The binder covered a helical surface of a DUF3848 domain-containing protein from Bacillota, a face rich in acidic side chains with aromatic and aliphatic patches among them. The binder was a nanobody of 115 residues, and each chain is numbered sequentially here, not by an antibody scheme.

Target sequence: MRRELIESYYEEYQRELERFLESDPEMFSLEAEIHHYIEILEPVLRDAGQEMWQALDRIILAKNAMEGIVAKEMYIRGFLDYERLVCEKDNHI

Starting binder: QLQLVESGGGLVQAGGSMRLSCAASRNIYFYFIGWHRQAPGKQRELVAKILRDLAEYADSVKGRFTISRDNTKNTVYLQMNSLKVEDTAVYYCAARSIATGFTYWGQGTQVTVSS

Co-folded model of the target and the binder:
């Protein structure tokens, strides 16, 4: 399986993933938790000026980017594992 | 899919005011919402963004523009006062998910400031 082909499938799949995550109860609960702690910090961040708010935003962005890298790698590995499992099954049959 | 629709653009004289609206197709409570603009021949630039009550503004618009949200209407506003000819651009609404970082863009609304 060519890596570039798998990567193109990953890009098309992301819209379906977005719809799934928007409806997932655990994702909603974790988002609400993030929101809760932002609410606790909000008075301090407001008084500290927008540079401090920007720093929090940069942390969130970096974490999201790291998760995107992991998700893409796991997606690719799923294809490789399936190919190995199919090939191994055919060899025993 | 989250859809964003901008409205409120048009022609205005320098020194005037205009209010842009960005209506979202669903709840935007967990989104960073922002306004970007693109003048002809220039790169798209951030104008303002908001999460909850935390707002950020580009230096070129501080004191003149105000971003706000109406949680009951899933709508974000950009109040633009003391408009200048250099504010002429297509204005885009953008929403970025806190959870995933996915960004959704509107189609844009033209703002033209005449001298």
């Amino acid at each position: 399986m060519r890596r570039e082909l798998i990567e193109s499938y990953y890009e098309e799949y992301q819209r379906e993933l977005e719809r799934f995550l928007e409806s997932d109860p655990e994702m909603f609960s974790l988002e609400a938790e993030i929101h809760h702690y932002i609410e606790i910090l909000e008075p301090v961040l407001r008084d500290a000026g927008q540079e401090m708010w920007q720093a929090l935003d940069r942390i969130i962005l970096a974490k999201n980017a790291m998760e995107g890298i992991v998700a893409k790698e796991m997606y690719i590995r799923g294809f490789l594992d399936y190919e190995r499992l199919v090939c191994e099954k055919d060899n025993h049959i | 899919q989250l859809q964003l629709v901008e409205s409120g653009g048009g022609l205005v004289q320098a020194g005037g005011s205009m209010r842009l609206s960005c209506a979202a197709s669903r709840n935007i409570y967990f989104y960073f919402i922002g306004w970007h603009r693109q003048a002809p021949g220039k790169q798209r630039e951030l104008v303002a963004k908001i999460l909850r009550d935390l707002a950020e503004y580009a230096d070129s618009v501080k004191g003149r523009f105000t971003i706000s949200r109406d949680n009951t209407k899933n709508t974000v506003y950009l109040q633009m006062n003391s408009l200048k000819v250099e504010d002429t651009a297509v204005y885009y609404c953008a929403a970025r998910s806190i959870a995933t970082g996915f960004t959704y863009w509107g189609q844009g609304t033209q703002v033209t400031v005449s001298s």

All structures and outcomes below were computed from models of the interface, and none was measured.

At the start, the binder's CDR1 loop lay around target H35, its CDR2 covered the region of target E42 to D57, and its CDR3 reached target E18, E31 and N64. Each variant was built on and compared with the reference, meaning the best design so far. Substitutions always refer to the binder.

## Variant 1: L54R + I98L

With L54R + I98L, the binder was predicted to bind far less tightly. L54 had nestled among target E42, L45, R46 and W53, while I98 had touched target I34. The variant could not be placed reliably on the target. An arginine beside target R46 may have been repelled, but the reshaped side chain at 98 could also have contributed.

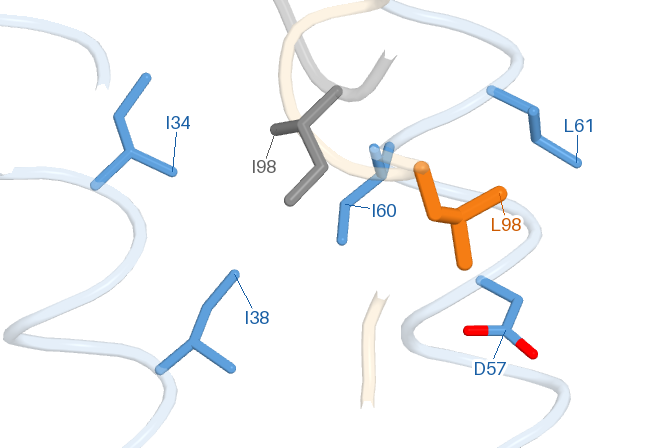
I98L near target I34, I38 and I60, with the old side chain gray, the new one orange and target residues blue. Dashes in these pictures mark polar contacts in a single prediction; the text goes by what most predictions agree on, which may be fewer bonds.

## Variant 2: E56N

As I read the prediction, E56N was a non-event for binding. In CDR2, E56 had hydrogen-bonded to target Q54, whereas the shorter, neutral asparagine rested against target Q50 and W53. One set of contacts apparently made up for the other, and the starting design remained the reference.

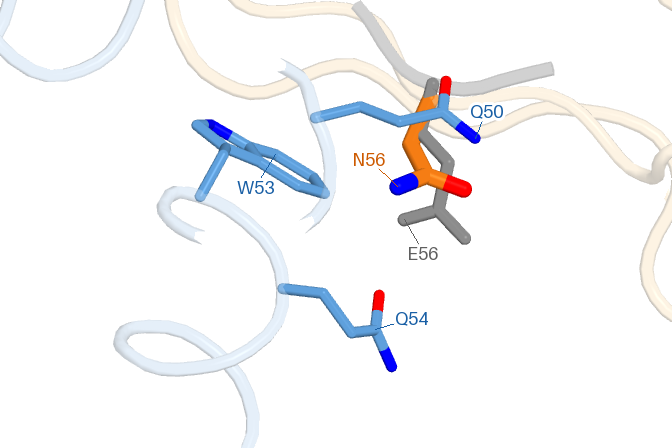
E56N with target Q50, W53 and Q54.

## Variant 3: S97R

Set against the reference, S97R was superior in predicted binding. The CDR3 serine had only grazed target E31 and N64, but arginine reached E31 and formed a salt bridge. A long, positive side chain plausibly suited this acidic patch. Binder I98 also gained packing against target H35 and I60, although binder Y29 lost its hydrogen bond to H35. S97R was carried forward.

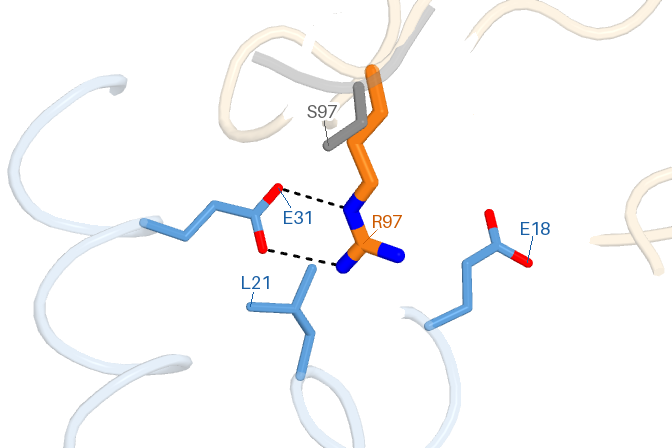
S97R with target E18, L21 and E31.

## Variant 4: F30H + L51H

With F30H + L51H, the modelled binder held on about as tightly. Histidine at 30, in CDR1, kept target E31 and H35 but lost F28. At 51, in CDR2, it kept target W53 but lost I38. Those hydrophobic contacts were perhaps dispensable, or offset by a new salt bridge from binder R97 to target E18.

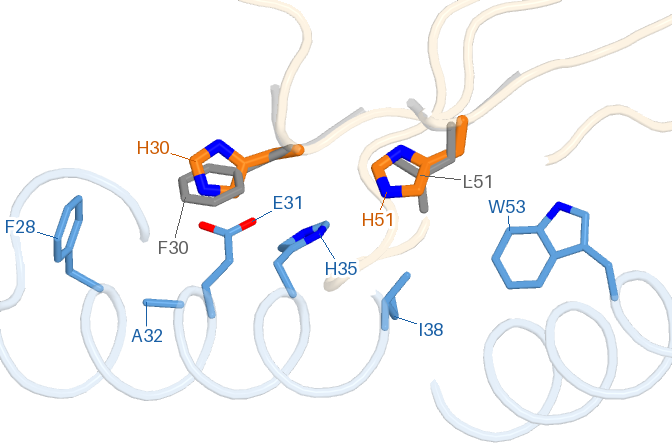
F30H + L51H with target F28, E31, H35, I38 and W53.

## Variant 5: L54W

To my eye, L54W made no real difference to computed binding. Tryptophan retained the leucine's contacts with target R46 and W53 and traded E42 and L45 for Q50. This CDR2 site seemed to have room for a larger hydrophobic group without rewarding it.

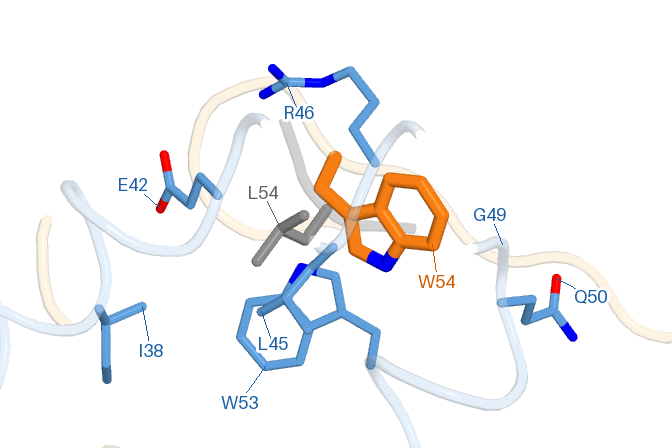
L54W with target E42, L45, R46, Q50 and W53.

## Variant 6: R52I

Compared with the reference, R52I was indistinguishable in predicted binding. The CDR2 arginine had offered hydrogen bonding to target H35 and a salt bridge to E42. Isoleucine instead lay against target H35, I38 and E39, suggesting that nonpolar packing could stand in for polar contacts here.

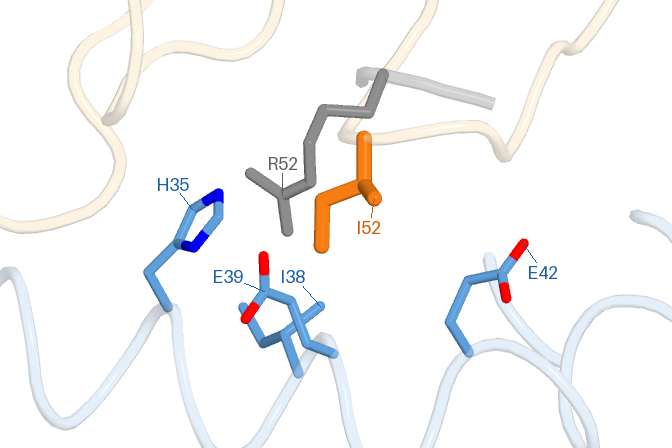
R52I with target H35, I38, E39 and E42.

## Variant 7: F30S + T103N

With F30S + T103N, the binder was expected to bind about as tightly. Serine replaced the ring's packing against target F28, E31 and H35 with a hydrogen bond to E31. Position 103, in CDR3, made no lasting contact in either form. Again, the phenylalanine at 30 looked replaceable.

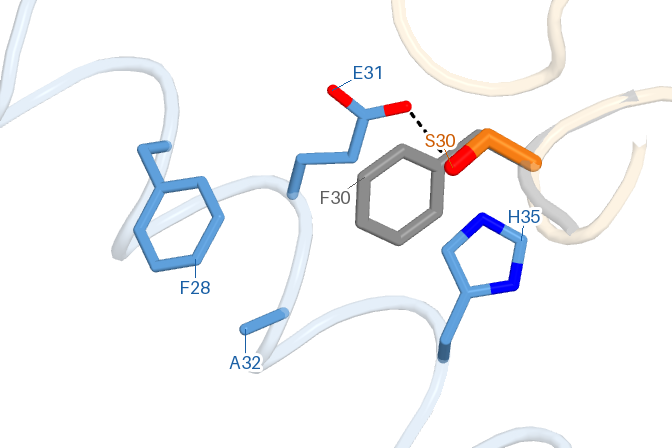
F30S with target F28, E31, A32 and H35.

## Variant 8: T100S

The way I saw it, T100S was a loss for predicted binding. The CDR3 threonine had merely brushed target L21 and N64, while serine hydrogen-bonded to target E18 and, through its backbone, to N64. Those gains did not explain the result. Elsewhere, binder Y29 and R52 lost contacts with target H35, and binder L51 left target I38, so threonine's branched side chain may have helped set the loop's shape and the overall fit.

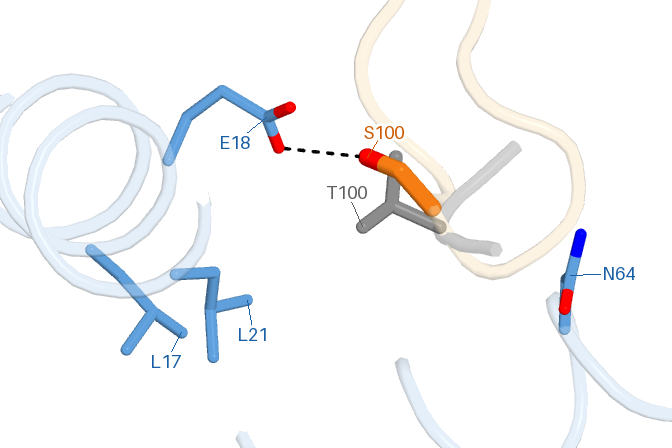
T100S with target L17, E18, L21 and N64.

## Variant 9: L51M + Y57K

Set beside the reference, L51M + Y57K showed much the same computed binding. Methionine, also hydrophobic, covered target I38 and W53 as leucine had. Position 57, in CDR2, bonded to target Q50 through its backbone, a contact that survived the change of side chain.

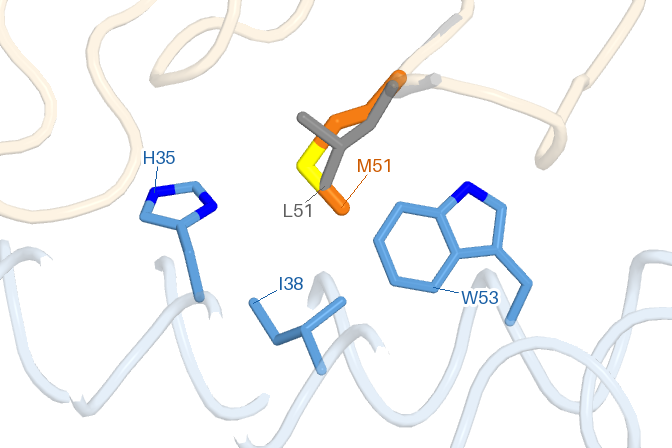
L51M with target H35, I38 and W53.

## Variant 10: Y29K + R97W

With Y29K + R97W, predicted binding stayed about level. Lysine at 29 remained against target H35 but lacked the tyrosine's hydrogen bond to E39. Tryptophan at 97 replaced the salt bridge to target E31 with a hydrogen bond and spread over L21, E22 and E31. Reaching this patch may therefore have mattered more than charge. The reference still carried only S97R.

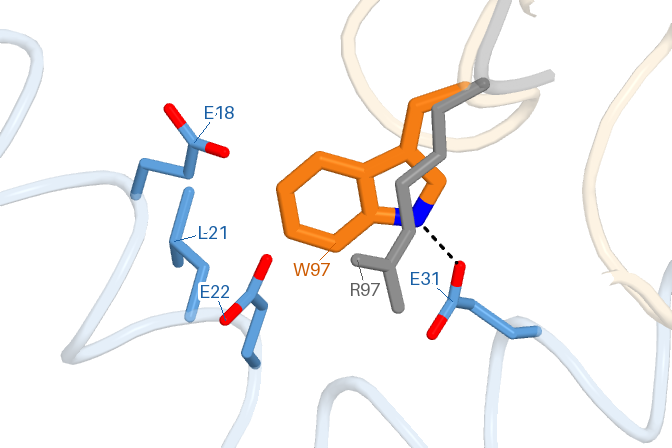
R97W with target E18, L21, E22 and E31.

## Variant 11: F30R + Y57W

I read F30R + Y57W as a gain for modelled binding. R30 lay along target E31, A32 and H35 without the old contact to F28, and W57 kept the backbone bond to target Q50. Binder D53 also no longer sat close to the like-charged target E42. That relief, or added positive charge near an acidic surface, may have helped, but neither substitution was tested alone. Both were carried forward.

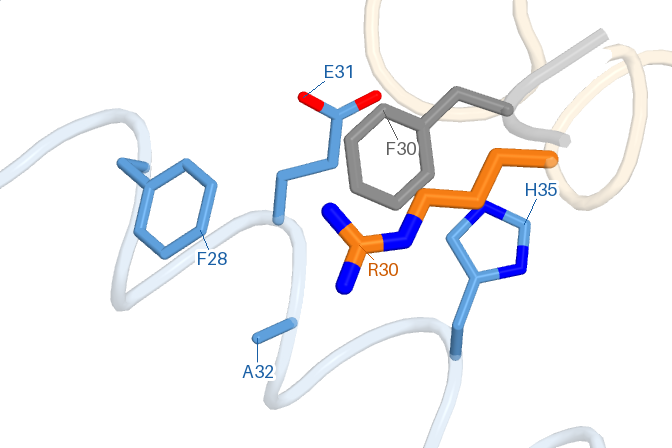
F30R with target F28, E31, A32 and H35.

## Variant 12: F102Y

Against the new reference, F102Y was indistinguishable in predicted binding. The CDR3 ring stayed on target E18 while exchanging L17 for R15. Its added hydroxyl made no hydrogen bond to the target, so either aromatic residue seemed to serve.

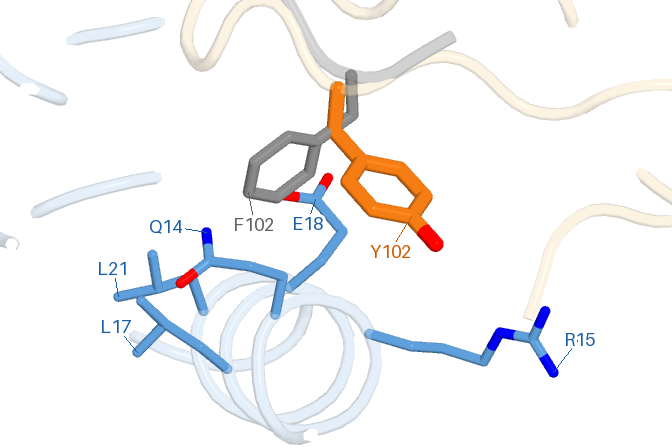
F102Y with target R15, L17 and E18.

## Variant 13: F32Y + T100G

With F32Y + T100G, the binder was computed to bind less tightly. Tyrosine at 32, in CDR1, preserved the packing against target W53 and D57 and added a hydrogen bond to D57, while G100 hardly reached the target. Binder D53 returned near target E42, and binder Y29 lost target E39. Glycine may have loosened CDR3, in keeping with the T100S result, though a cost from F32Y could not be excluded.

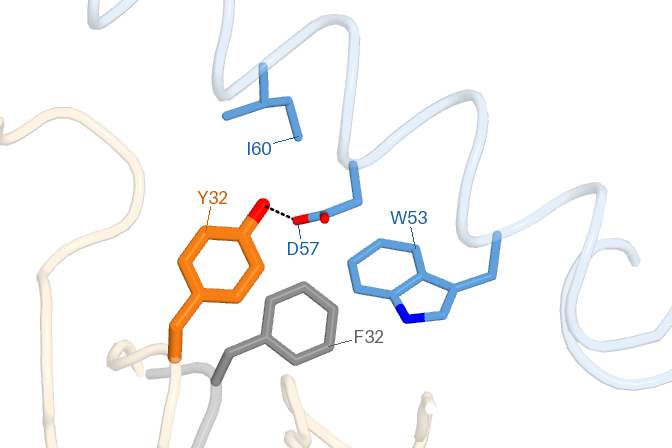
F32Y with target W53, D57 and I60.

## Variant 14: R30F + E56D

In my reading, R30F + E56D was a loss for predicted binding. The restored phenylalanine regained target F28, and aspartate kept the glutamate's contacts with target W53 and Q54. However, binder Y29 let go of target E39, and binder W57 lost its backbone bond to target Q50. Either removing the positive charge or shortening the acid could have shifted the fit.

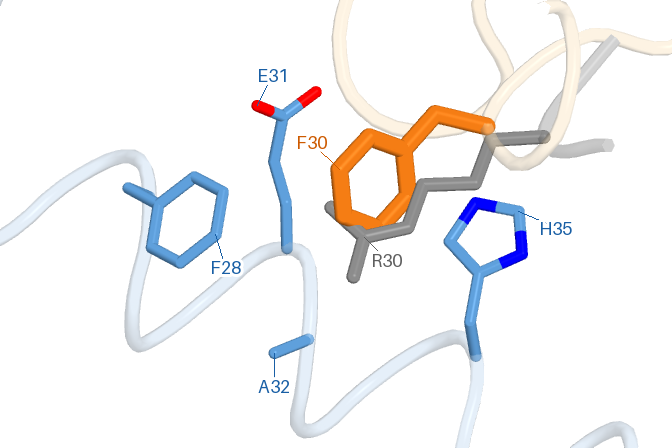
R30F with target F28, E31, A32 and H35.

## Variant 15: L54E + R96K

Set against the reference, L54E + R96K was far inferior in computed binding, and no dependable bound arrangement emerged. Glutamate put a negative charge where leucine had lain against target E42, L45, R46 and W53. In CDR3, lysine might not have reproduced arginine's salt bridge to target D57 and packing against L61. Either could have been responsible, although the result echoed the earlier variant with a charge at 54.

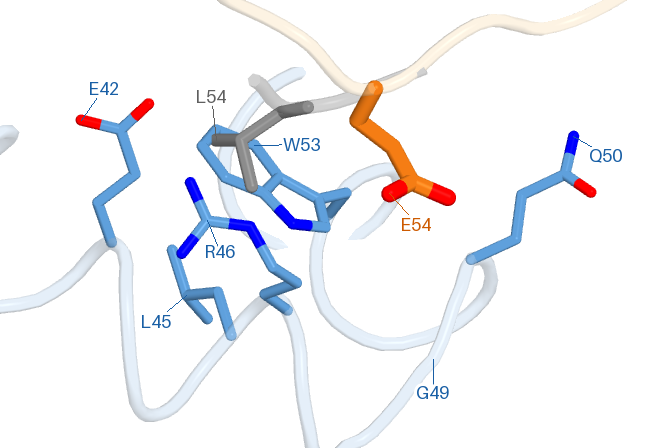
L54E with target E42, L45, R46 and W53.

## Variant 16: R30S + E56D

With R30S + E56D, the modelled binder held the target less tightly. Serine touched target H35 but no longer E31 or A32, D56 preserved its predecessor's contacts, and binder Y29 again lost target E39. Both variants containing E56D had also removed R30, so the two effects could not be separated.

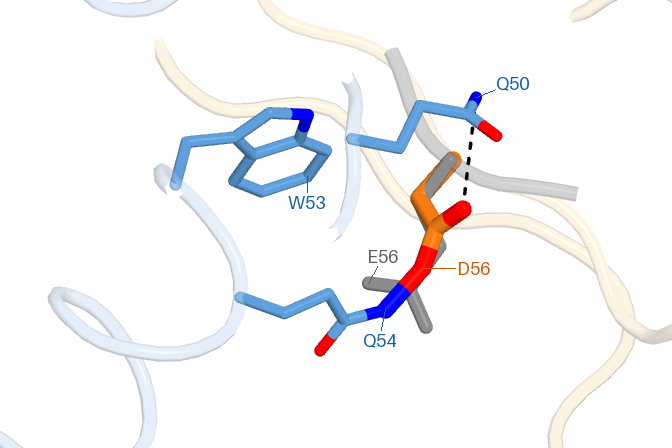
E56D with target Q50, W53 and Q54.

## Variant 17: T100S + F102K

As I saw it, T100S + F102K was a large loss for predicted binding. F102 had rested on target L17 and E18, whereas lysine found no stable partner despite the acids nearby. S100 only skimmed target N64. T100S alone had already hurt an earlier reference, and losing the ring probably added to that cost.

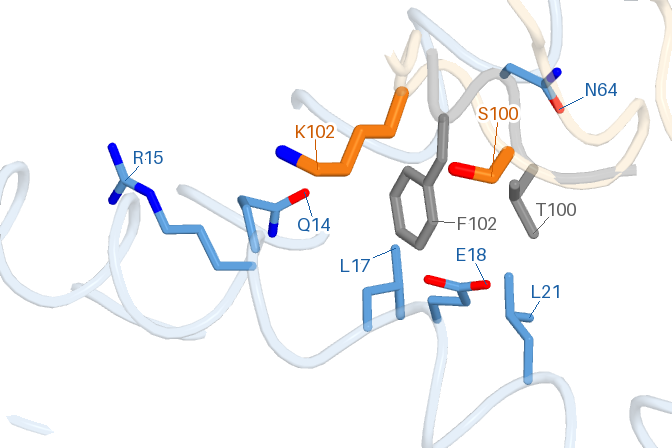
T100S + F102K with target L17, E18, L21 and N64.

## Variant 18: R26L + E56V

Compared with the reference, R26L + E56V was inferior in expected binding. Leucine at 26, in CDR1, gave up the salt bridge to target E22 and gained nothing in return. Valine at 56 still touched target W53 and Q54 but could not hydrogen-bond through its side chain. Either missing polar contact might have accounted for the decline.

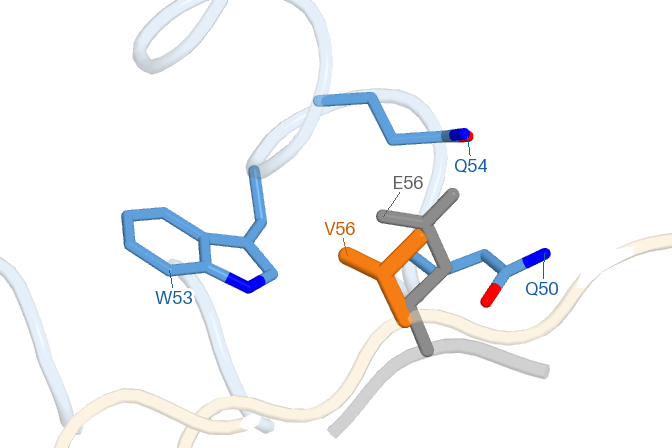
E56V with target Q50, W53 and Q54.

## Variant 19: F32M + E56N

With F32M + E56N, the binder was predicted to bind more tightly. Flexible methionine covered target W53 and D57 as the ring had, while asparagine exchanged the hydrogen bond to target Q54 for bonds to Q50 and W53. E56N alone had been neutral in the starting design, so the gain may have come from methionine, from the pair, or from asparagine in its changed surroundings. Both substitutions were kept.

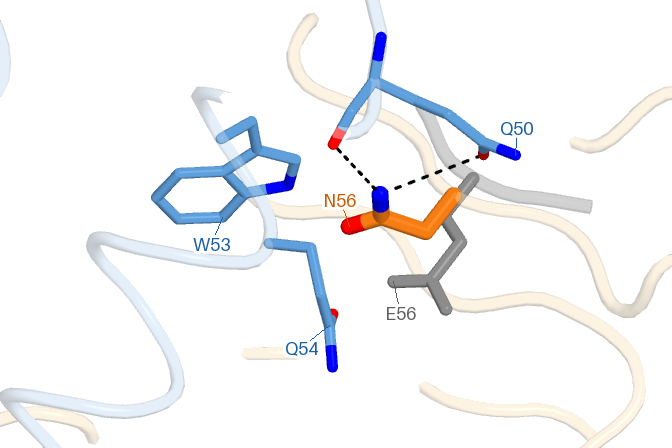
E56N with target Q50, W53 and Q54.

## The resulting design

The best design overall carried F30R + F32M + E56N + Y57W + S97R. Its predicted binding was far better than that of the starting design, and its interface was modelled with confidence.

Final binder: QLQLVESGGGLVQAGGSMRLSCAASRNIYRYMIGWHRQAPGKQRELVAKILRDLANWADSVKGRFTISRDNTKNTVYLQMNSLKVEDTAVYYCAARRIATGFTYWGQGTQVTVSS

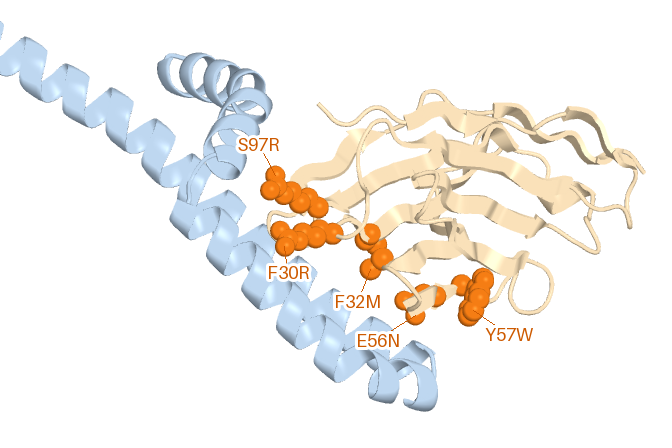
The whole final complex, with the target pale blue, the binder pale orange and side chains that differ from the start as orange spheres.

## What this target wanted

The predictions favored long side chains facing the acidic patch around target E31. Arginine at binder 97, which finally bridged target E18, E22 and E31, was the only substitution to help on its own, although tryptophan held level in a paired change. Arginine at 30 was favored together with tryptophan at 57.

Around target W53, the models preferred a hydrophobic residue at binder 54, either leucine or tryptophan, and methionine at 32 paired with asparagine at 56. Binder K49 and R96 supplied salt bridges to target D57, and binder I98 packed against target H35 and I60, though none was tested alone. In CDR3, the predictions also favored keeping threonine at 100 and an aromatic ring at 102. Positions 51 and 52 were more forgiving.

The clearest change to avoid was shrinking binder T100, despite its slight contact with the target. On the weaker evidence of paired substitutions, the predictions also argued against a charge at 54, lysine at 102, aspartate or valine at 56, and removing the arginine at 26 or 30.